# A helical minibinder against peptidase inhibitor I78

The starting design was an 85-residue minibinder with three helices, modelled against peptidase inhibitor I78 from Novosphingobium.

Target sequence (possibly one domain of the protein): MRFCLGAAALALLPLGGVRAEAPAPDTCQLSLTARFIGAMAVDQVRRTVQQIARDHPVRWIALGQAITLDANPQRLNVILDENGRIAAIRCG

Starting design: SDEEAQAQLKKYKKILGKQIKEMVENDVTEKEFMKILAKWTKGQLAQVKSLPEDEKQAALMIVLDLFVFALKTFEKLSAAHKAAQ

Modelled complex:
């Protein structure tokens, strides 16, 4: 049975009360993005990763895709497996 | 602290997990779920923006963990629901 007349929704959860540590140097935002390993790279995930990366270039790499050997420690490399899941995330 | 963040995450995963299970049981589609999740995420991020500066990073990390948890949970439960049809 579907939800009756109301739209389905997720509860808005109160945030706060937890102090953030100042992060160690995080060249390309790995501390925030590493949690996406295992997620399908659908549009919402891609947009969210881009938002987190803000000032850092993001390169999306399919399995077996040739990549340049240039080093850019500010760039976020998001590596996809053959199913389009995020397999690894690296600065470079 | 990391302990406080993990405790809050655990509590919130229980709440979201129950809600997502109900959505799957009520035949909420993947497309519908993605719209719900996008709206929820926008609301959570707005809340982060309003927090004291020293709380924003932890709150942001919590929202992102919950976002990924919600995606994976819906995927897993939706697959199990289809298999039981």

The binder's first two helices and the beginning of its third held a long, largely hydrophobic target loop running from Ala8 to Ala20. The rest of the third helix lay against a mostly helical face of the target, including Leu32, Arg35 and Phe36, and reached target Arg85 on a strand.

All structures and binding changes described here were predicted by computer, and none was measured. Each round mutated the best design so far, called the baseline, and was compared with it.

## Round 1: D65Q

Asp65, in the binder's third helix, lay against target Arg35 and formed a salt bridge with it. With D65Q, predicted binding went down. The variant could not be placed reliably on the target. Glutamine can hydrogen-bond but carries no charge, so loss of the ion pair is the likely cause.

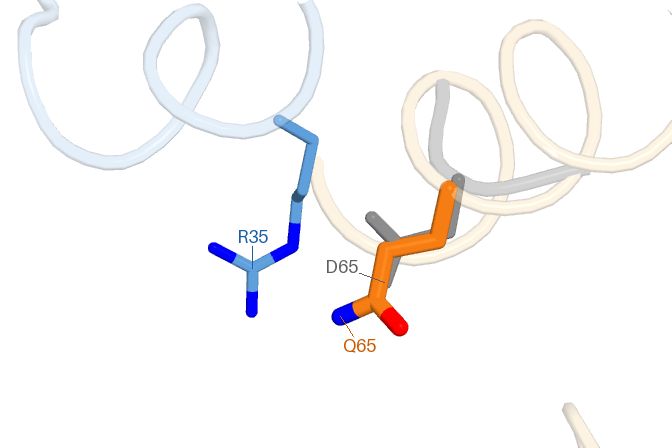
D65Q beside target Arg35, with the old side chain in gray, the new one in orange and the target in blue. Only one of the repeated predictions is pictured each time, with dashes for its possible hydrogen bonds; the text follows the consensus of the predictions, so the two can differ.

## Round 2: Q44M

The binder's Gln44, in the second helix, touched target Leu12 and hydrogen-bonded to the backbone of target Leu13. Set against the baseline, the Q44M variant was a weaker predicted binder, and its position was uncertain. Methionine suits leucine neighbours, but it lacks the amide that probably helped fix the loop's backbone.

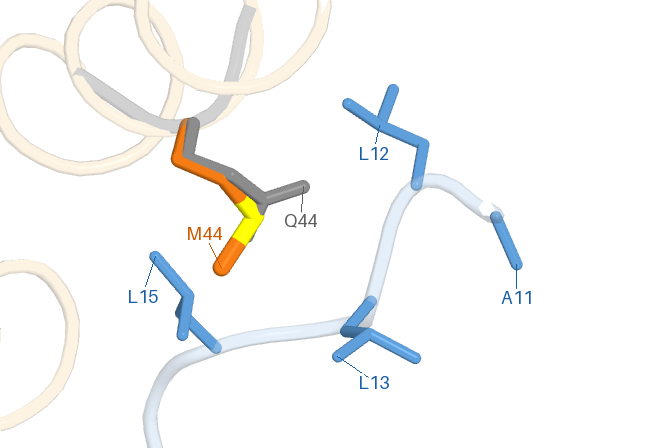
Q44M overlaid on the earlier pose, with target Ala11, Leu12, Leu13 and Leu15.

## Round 3: A38H

Ala38, in the binder's second helix, only grazed the target's Gln44. The A38H change seemed to hurt modelled binding, and no dependable arrangement of the complex emerged. A histidine ring may be awkward here, though so light a contact explains little.

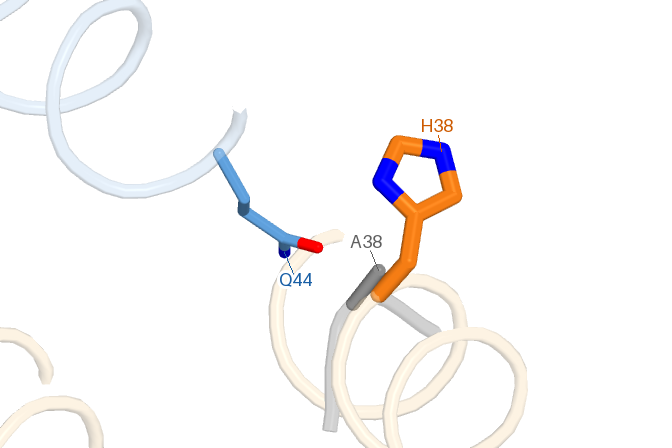
A38H beside target Gln44.

## Round 4: M61E

Met61, in the binder's third helix, rested against target Arg35. In the predictions, M61E outperformed the starting design, and it became the baseline.

Glu61 still lay against the arginine. Elsewhere, binder Gln8 gained a hydrogen bond to the backbone of target Gly16, while binder Gln44 and Leu64 picked up target Leu13 and Arg35, respectively. A negative charge plausibly suits the arginine's surroundings, although no new salt bridge appeared.

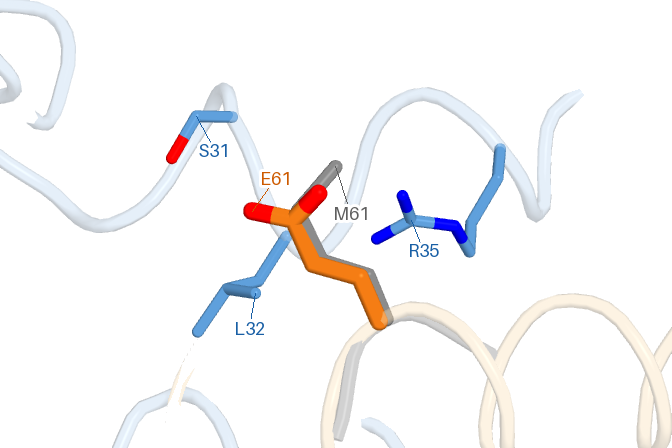
M61E with target Ser31, Leu32 and Arg35.

## Round 5: W40Y

Trp40, in the binder's second helix, contacted target Leu10 and Leu12 and hydrogen-bonded to the backbone of target Ala11. Computed binding fell sharply with W40Y.

Tyrosine kept those interactions, and the third helix even gained some, but binder Gln44 lost its hold on target Leu12 and Leu13, including the backbone hydrogen bond. In this setting, the smaller ring may have let the loop settle away from that glutamine.

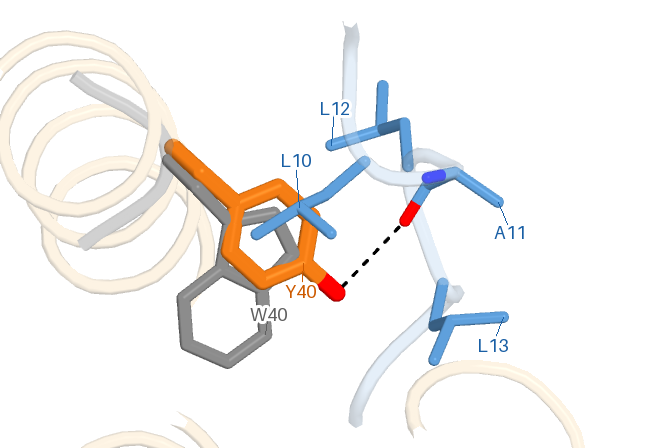
W40Y with target Leu10, Ala11, Leu12 and Leu13.

## Round 6: A58L

Ala58, early in the binder's third helix, sat against target Val18 and Ala20. The A58L variant was predicted to be a far weaker binder than the baseline and had no convincing placement. The loop probably passes too close to the helix here to admit a leucine.

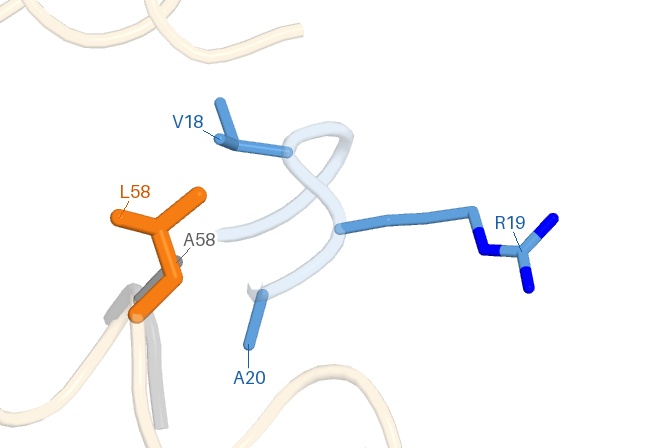
A58L overlaid on the earlier pose, with target Val18, Arg19 and Ala20.

## Round 7: E75S

Glu75, farther along the binder's third helix, formed a salt bridge with target Arg85. The E75S change appeared to hurt predicted binding badly, leaving the complex poorly defined. Serine is short and neutral, so it presumably removed a charged anchor at this end of the interface.

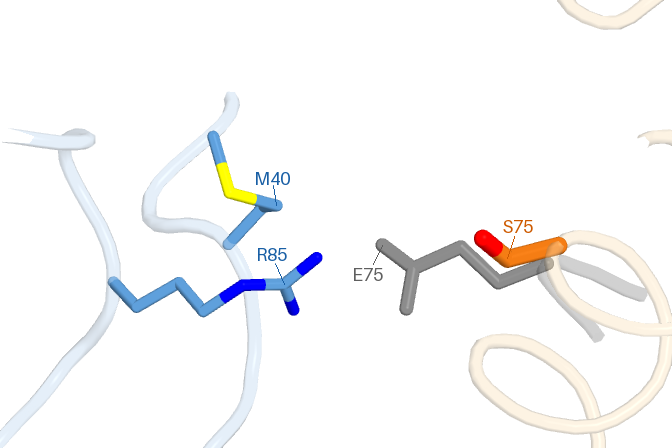
E75S with target Met40 and Arg85.

## Round 8: D2N/Q8L/M23F

All three mutations lay in the binder's first helix. Asp2 had no consistent target contact, Gln8 hydrogen-bonded to the backbone of target Gly16, and Met23 covered target Ala8, Ala9 and Leu10. Together, D2N/Q8L/M23F underperformed the baseline in the model.

On the binder, Asn2 stayed free, Phe23 kept the methionine's partners, and Leu8 merely brushed target Pro14 and Val18. Losing the glutamine's hydrogen bond may have outweighed a new one from binder Gln19 to the backbone of target Ala9, but the mutations were not tested separately.

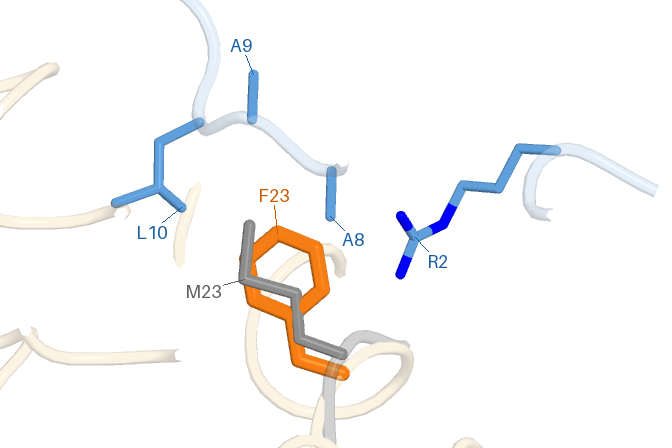
M23F with target Arg2, Ala8, Ala9 and Leu10.

## Round 9: E75D

This mutation shortened binder Glu75, the salt-bridge partner of target Arg85, while keeping its charge. Predicted binding dropped with E75D. Asp75 made no lasting contact with the target, which suggests that reach matters as well as charge. The loss was milder than with serine, perhaps because some attraction remained at a distance.

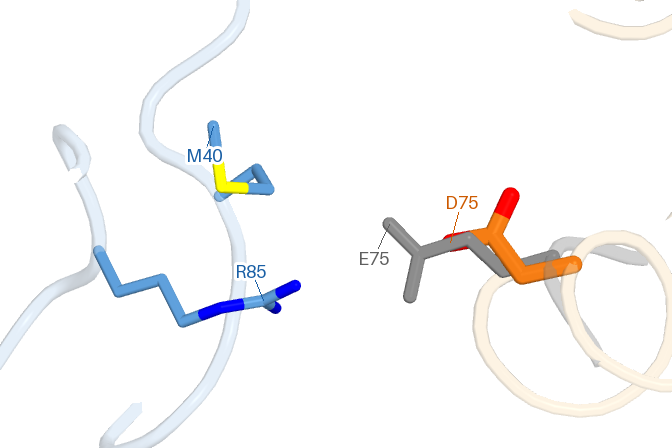
E75D with target Met40 and Arg85.

## Round 10: Q19M/F67T/K72Y

Gln19, in the binder's first helix, touched target Leu10 and Ala11 and hydrogen-bonded to the latter's backbone. In the third helix, Phe67 nestled among target Phe36, Gln44, Val45 and Thr48, while binder Lys72 skimmed target Ile37 to Ala39. Compared with the baseline, the triple variant was a much weaker binder in the prediction.

It gave no trustworthy structure. Removing a well-surrounded aromatic ring and a hydrogen-bonding amide could both be costly, but no single mutation can be blamed.

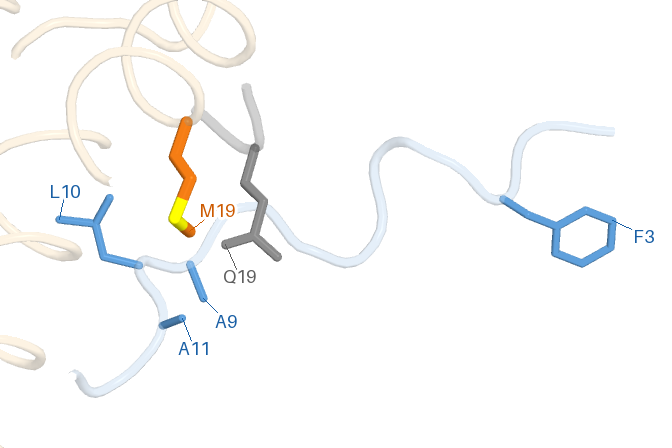
Q19M with target Phe3, Ala9, Leu10 and Ala11.

## Round 11: E61D

Binder Glu61, carried forward from round 4, lay along target Arg35. With E61D, modelled binding went down steeply, and the binder's placement became uncertain. Charge alone therefore seems insufficient. Methionine and glutamate both offer length to lie against the arginine, whereas aspartate is shorter and also less suited to a helix.

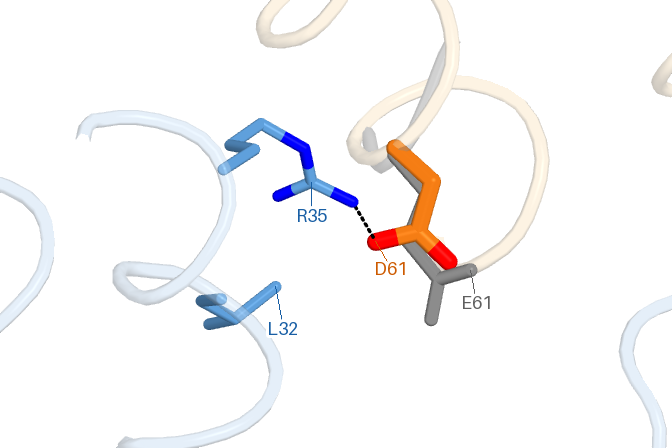
E61D with target Leu32 and Arg35.

## Round 12: L16Y/T41V/L45F

Leu16, in the binder's first helix, contacted target Leu10 and Leu13. In its second helix, Thr41 had no regular partner and Leu45 just reached target Gln51. The L16Y/T41V/L45F variant was a stronger predicted binder than the baseline, and all three mutations were carried forward.

Tyr16 lay against target Leu10 and Ala11 and hydrogen-bonded to the Ala11 backbone. Phe45 settled onto target Gln51 and Ile52, and Val41 lightly touched target Gln44 and Thr48. The binder's first helix also rearranged its contacts, with Gln8 replacing Tyr12 as the hydrogen-bond partner of target Pro14. The added backbone bond and the fuller packing are both plausible contributors, though their shares are unknown.

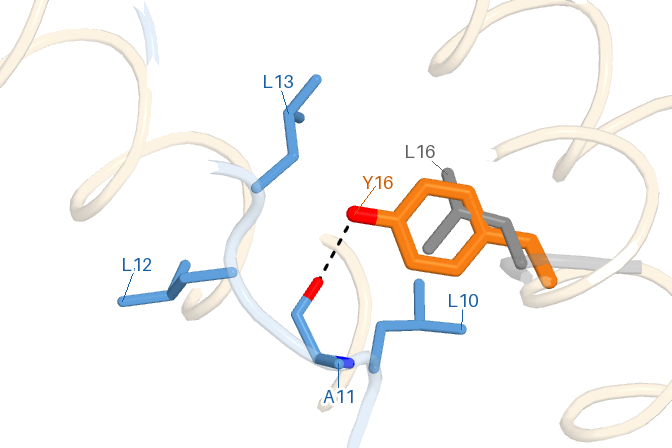
L16Y with target Leu10, Ala11, Leu12 and Leu13.

## Round 13: A38H/V41Y/K72S

These binder positions made only glancing contacts: Ala38 with target Gln44, Val41 with target Gln44 and Thr48, and Lys72 with target Ile37 and Gly38. The combined change seemed to do great harm to computed binding.

Tyr41 nevertheless met target Thr48 and hydrogen-bonded to target Gln51. His38 remained marginal, Ser72 lost touch with the target, and binder Gln8 and Gln44 gave up packing against target Leu13. A38H had already been unfavorable alone and may have contributed, but the contacts do not explain so large a loss.

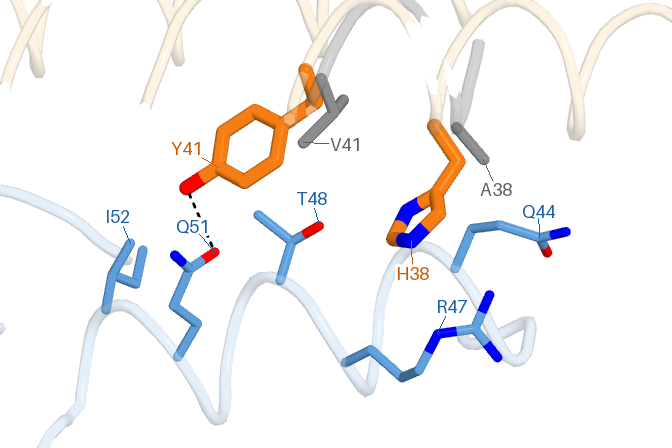
V41Y and A38H with target Gln44, Arg47, Thr48, Gln51 and Ile52.

## Round 14: E4V/F45N/E61W

Glu4, in the binder's first helix, brushed target Gly17 and Val18. Binder Phe45 covered target Gln51 and Ile52, and binder Glu61 flanked target Arg35. This set fell far short of the baseline in predicted binding, with no reliable fit to the target. It removed both an aromatic contact and an acid beside the arginine, either of which could account for the decline.

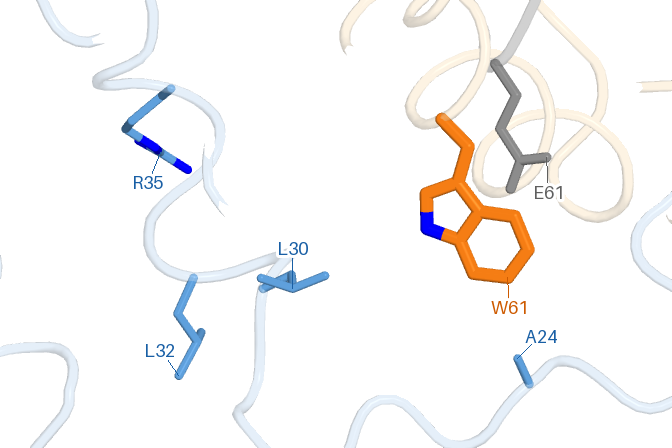
E61W with target Ala24, Leu30, Leu32 and Arg35.

## Round 15: E22S

Glu22, in the binder's first helix, had no persistent contact with the target. Predicted binding stayed about level with E22S, and the mutation was not kept. Ser22 found no partner either, as would be expected for a position outside the interface.

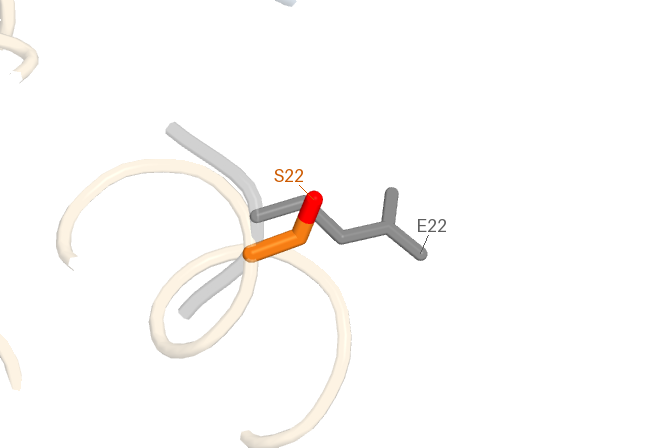
E22S, with no target residue near enough to be drawn.

## Round 16: Q19T

In the baseline, binder Gln19 touched target Leu10 and hydrogen-bonded to the backbone of target Ala11. The Q19T variant was modelled as a roughly equivalent binder and was not adopted.

Thr19 kept the leucine contact without the hydrogen bond, and binder Tyr16 and Ile20 lost some packing on the loop. The bond may have been dispensable because the baseline also held that backbone through Tyr16 and Trp40.

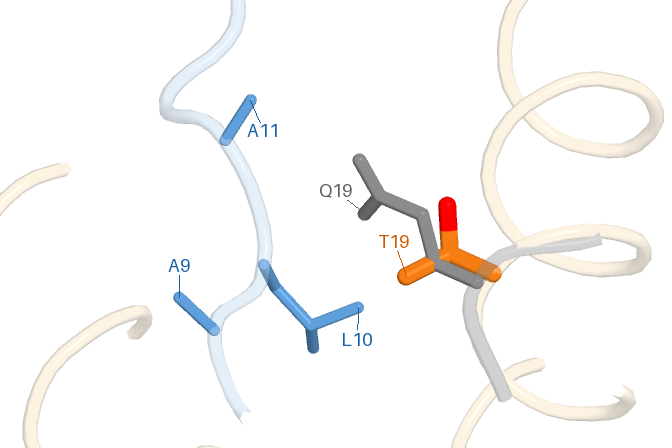
Q19T with target Ala9, Leu10 and Ala11.

## Round 17: W40Y

Binder Trp40 still contacted target Leu10 and Leu12 and bonded to the backbone of target Ala11, now in a baseline carrying L16Y/T41V/L45F. The W40Y change seemed to help predicted binding, and the variant became the baseline.

Tyr40 retained only the contact with target Leu10. Binder Tyr12 took back the hydrogen bond to target Pro14 from binder Gln8, and binder Glu4 regained target Val18. Unlike in round 5, where this mutation was strongly unfavorable, binder Gln44 kept its bond to the backbone of target Leu13. Perhaps Tyr16 now secured the loop and made the tryptophan unnecessary, although any of the round 12 mutations could underlie the reversal.

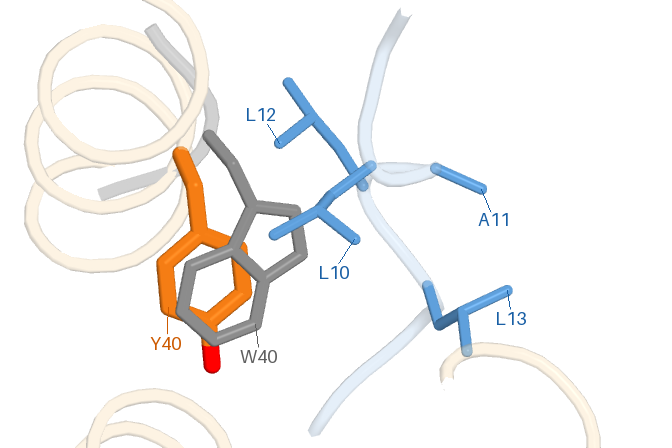
W40Y beside the target loop from Leu10 to Leu13.

## Round 18: S1F

Ser1, at the binder's amino terminus, made a backbone-to-backbone hydrogen bond with target Arg19. S1F underperformed the baseline in the predictions. Phe1 found no stable contact, and binder Gln57 lost target Pro23. The original bond did not involve the side chain, so the bulky ring probably acted by changing how the terminus lay.

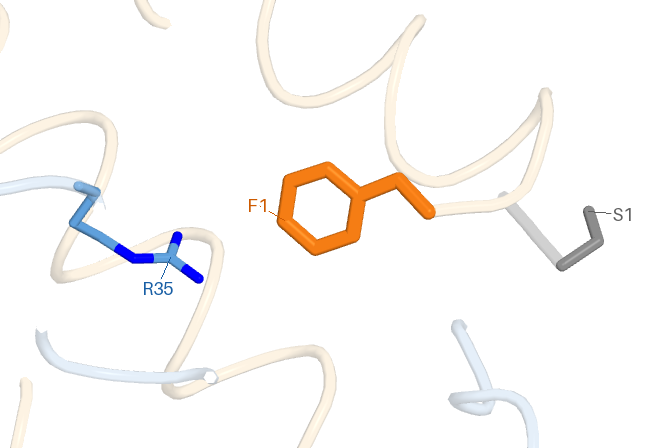
S1F with target Arg35, the earlier binder overlaid on the new pose.

## Round 19: F67H

Phe67, in the binder's third helix, sat against target Phe36, Gln44 and Val45. With F67H, computed binding fell a long way, and the complex could not be modelled with confidence. Histidine is smaller and more polar, and is probably a poor match for this largely hydrophobic patch despite being aromatic.

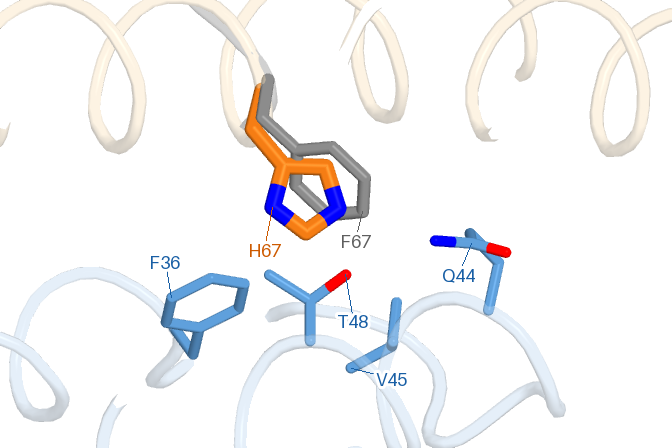
F67H overlaid on the earlier pose, with target Phe36, Gln44, Val45 and Thr48.

## The final design: L16Y/W40Y/T41V/L45F/M61E

The best design was the one from round 17, which also carried the mutations of rounds 4 and 12. Its predicted binding was far better than the starting design's, and its interface was modelled with confidence.

Final design: SDEEAQAQLKKYKKIYGKQIKEMVENDVTEKEFMKILAKYVKGQFAQVKSLPEDEKQAALEIVLDLFVFALKTFEKLSAAHKAAQ

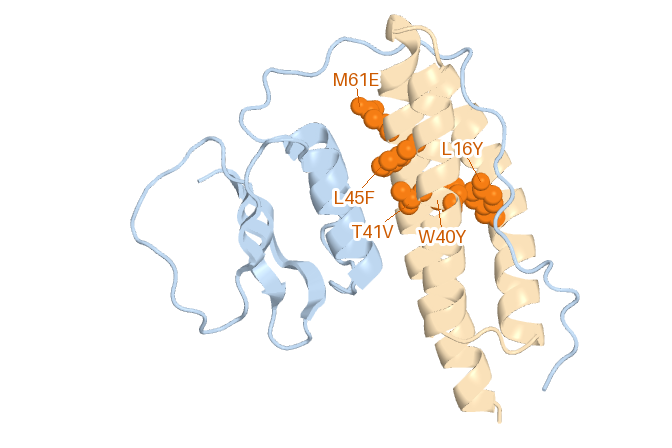
The final complex, with the target in pale blue, the binder in pale orange and the side chains that differ from the start as orange spheres.

## What this target wants from a binder

Along the target's loop, the predictions favor hydrophobic packing combined with hydrogen bonds to the exposed backbone. Binder Tyr12, Tyr16, Gln44 and Gln47 supplied both, with Met23 and Ile36 covering target Ala8 to Leu10. Glutamine was preferred to methionine at binder position 44, and alanine strongly to leucine at 58. Tyrosine surpassed tryptophan at 40 only once L16Y/T41V/L45F was present, so that choice depends on the rest of the design.

On the target's helical face, the predictions favor a nonpolar aromatic ring at binder position 67. Phenylalanine at 45 also fitted, though it was never tested alone. The target's arginines are best met by acids of suitable length: binder Glu61 and Asp65 beside target Arg35, and binder Glu75 reaching target Arg85.

The predictions argue against neutralizing those acids, shortening either glutamate, making position 67 polar, or adding bulk at binder positions 1, 38 and 58. Serine at binder position 22 and threonine at 19 were tolerated but brought no predicted gain.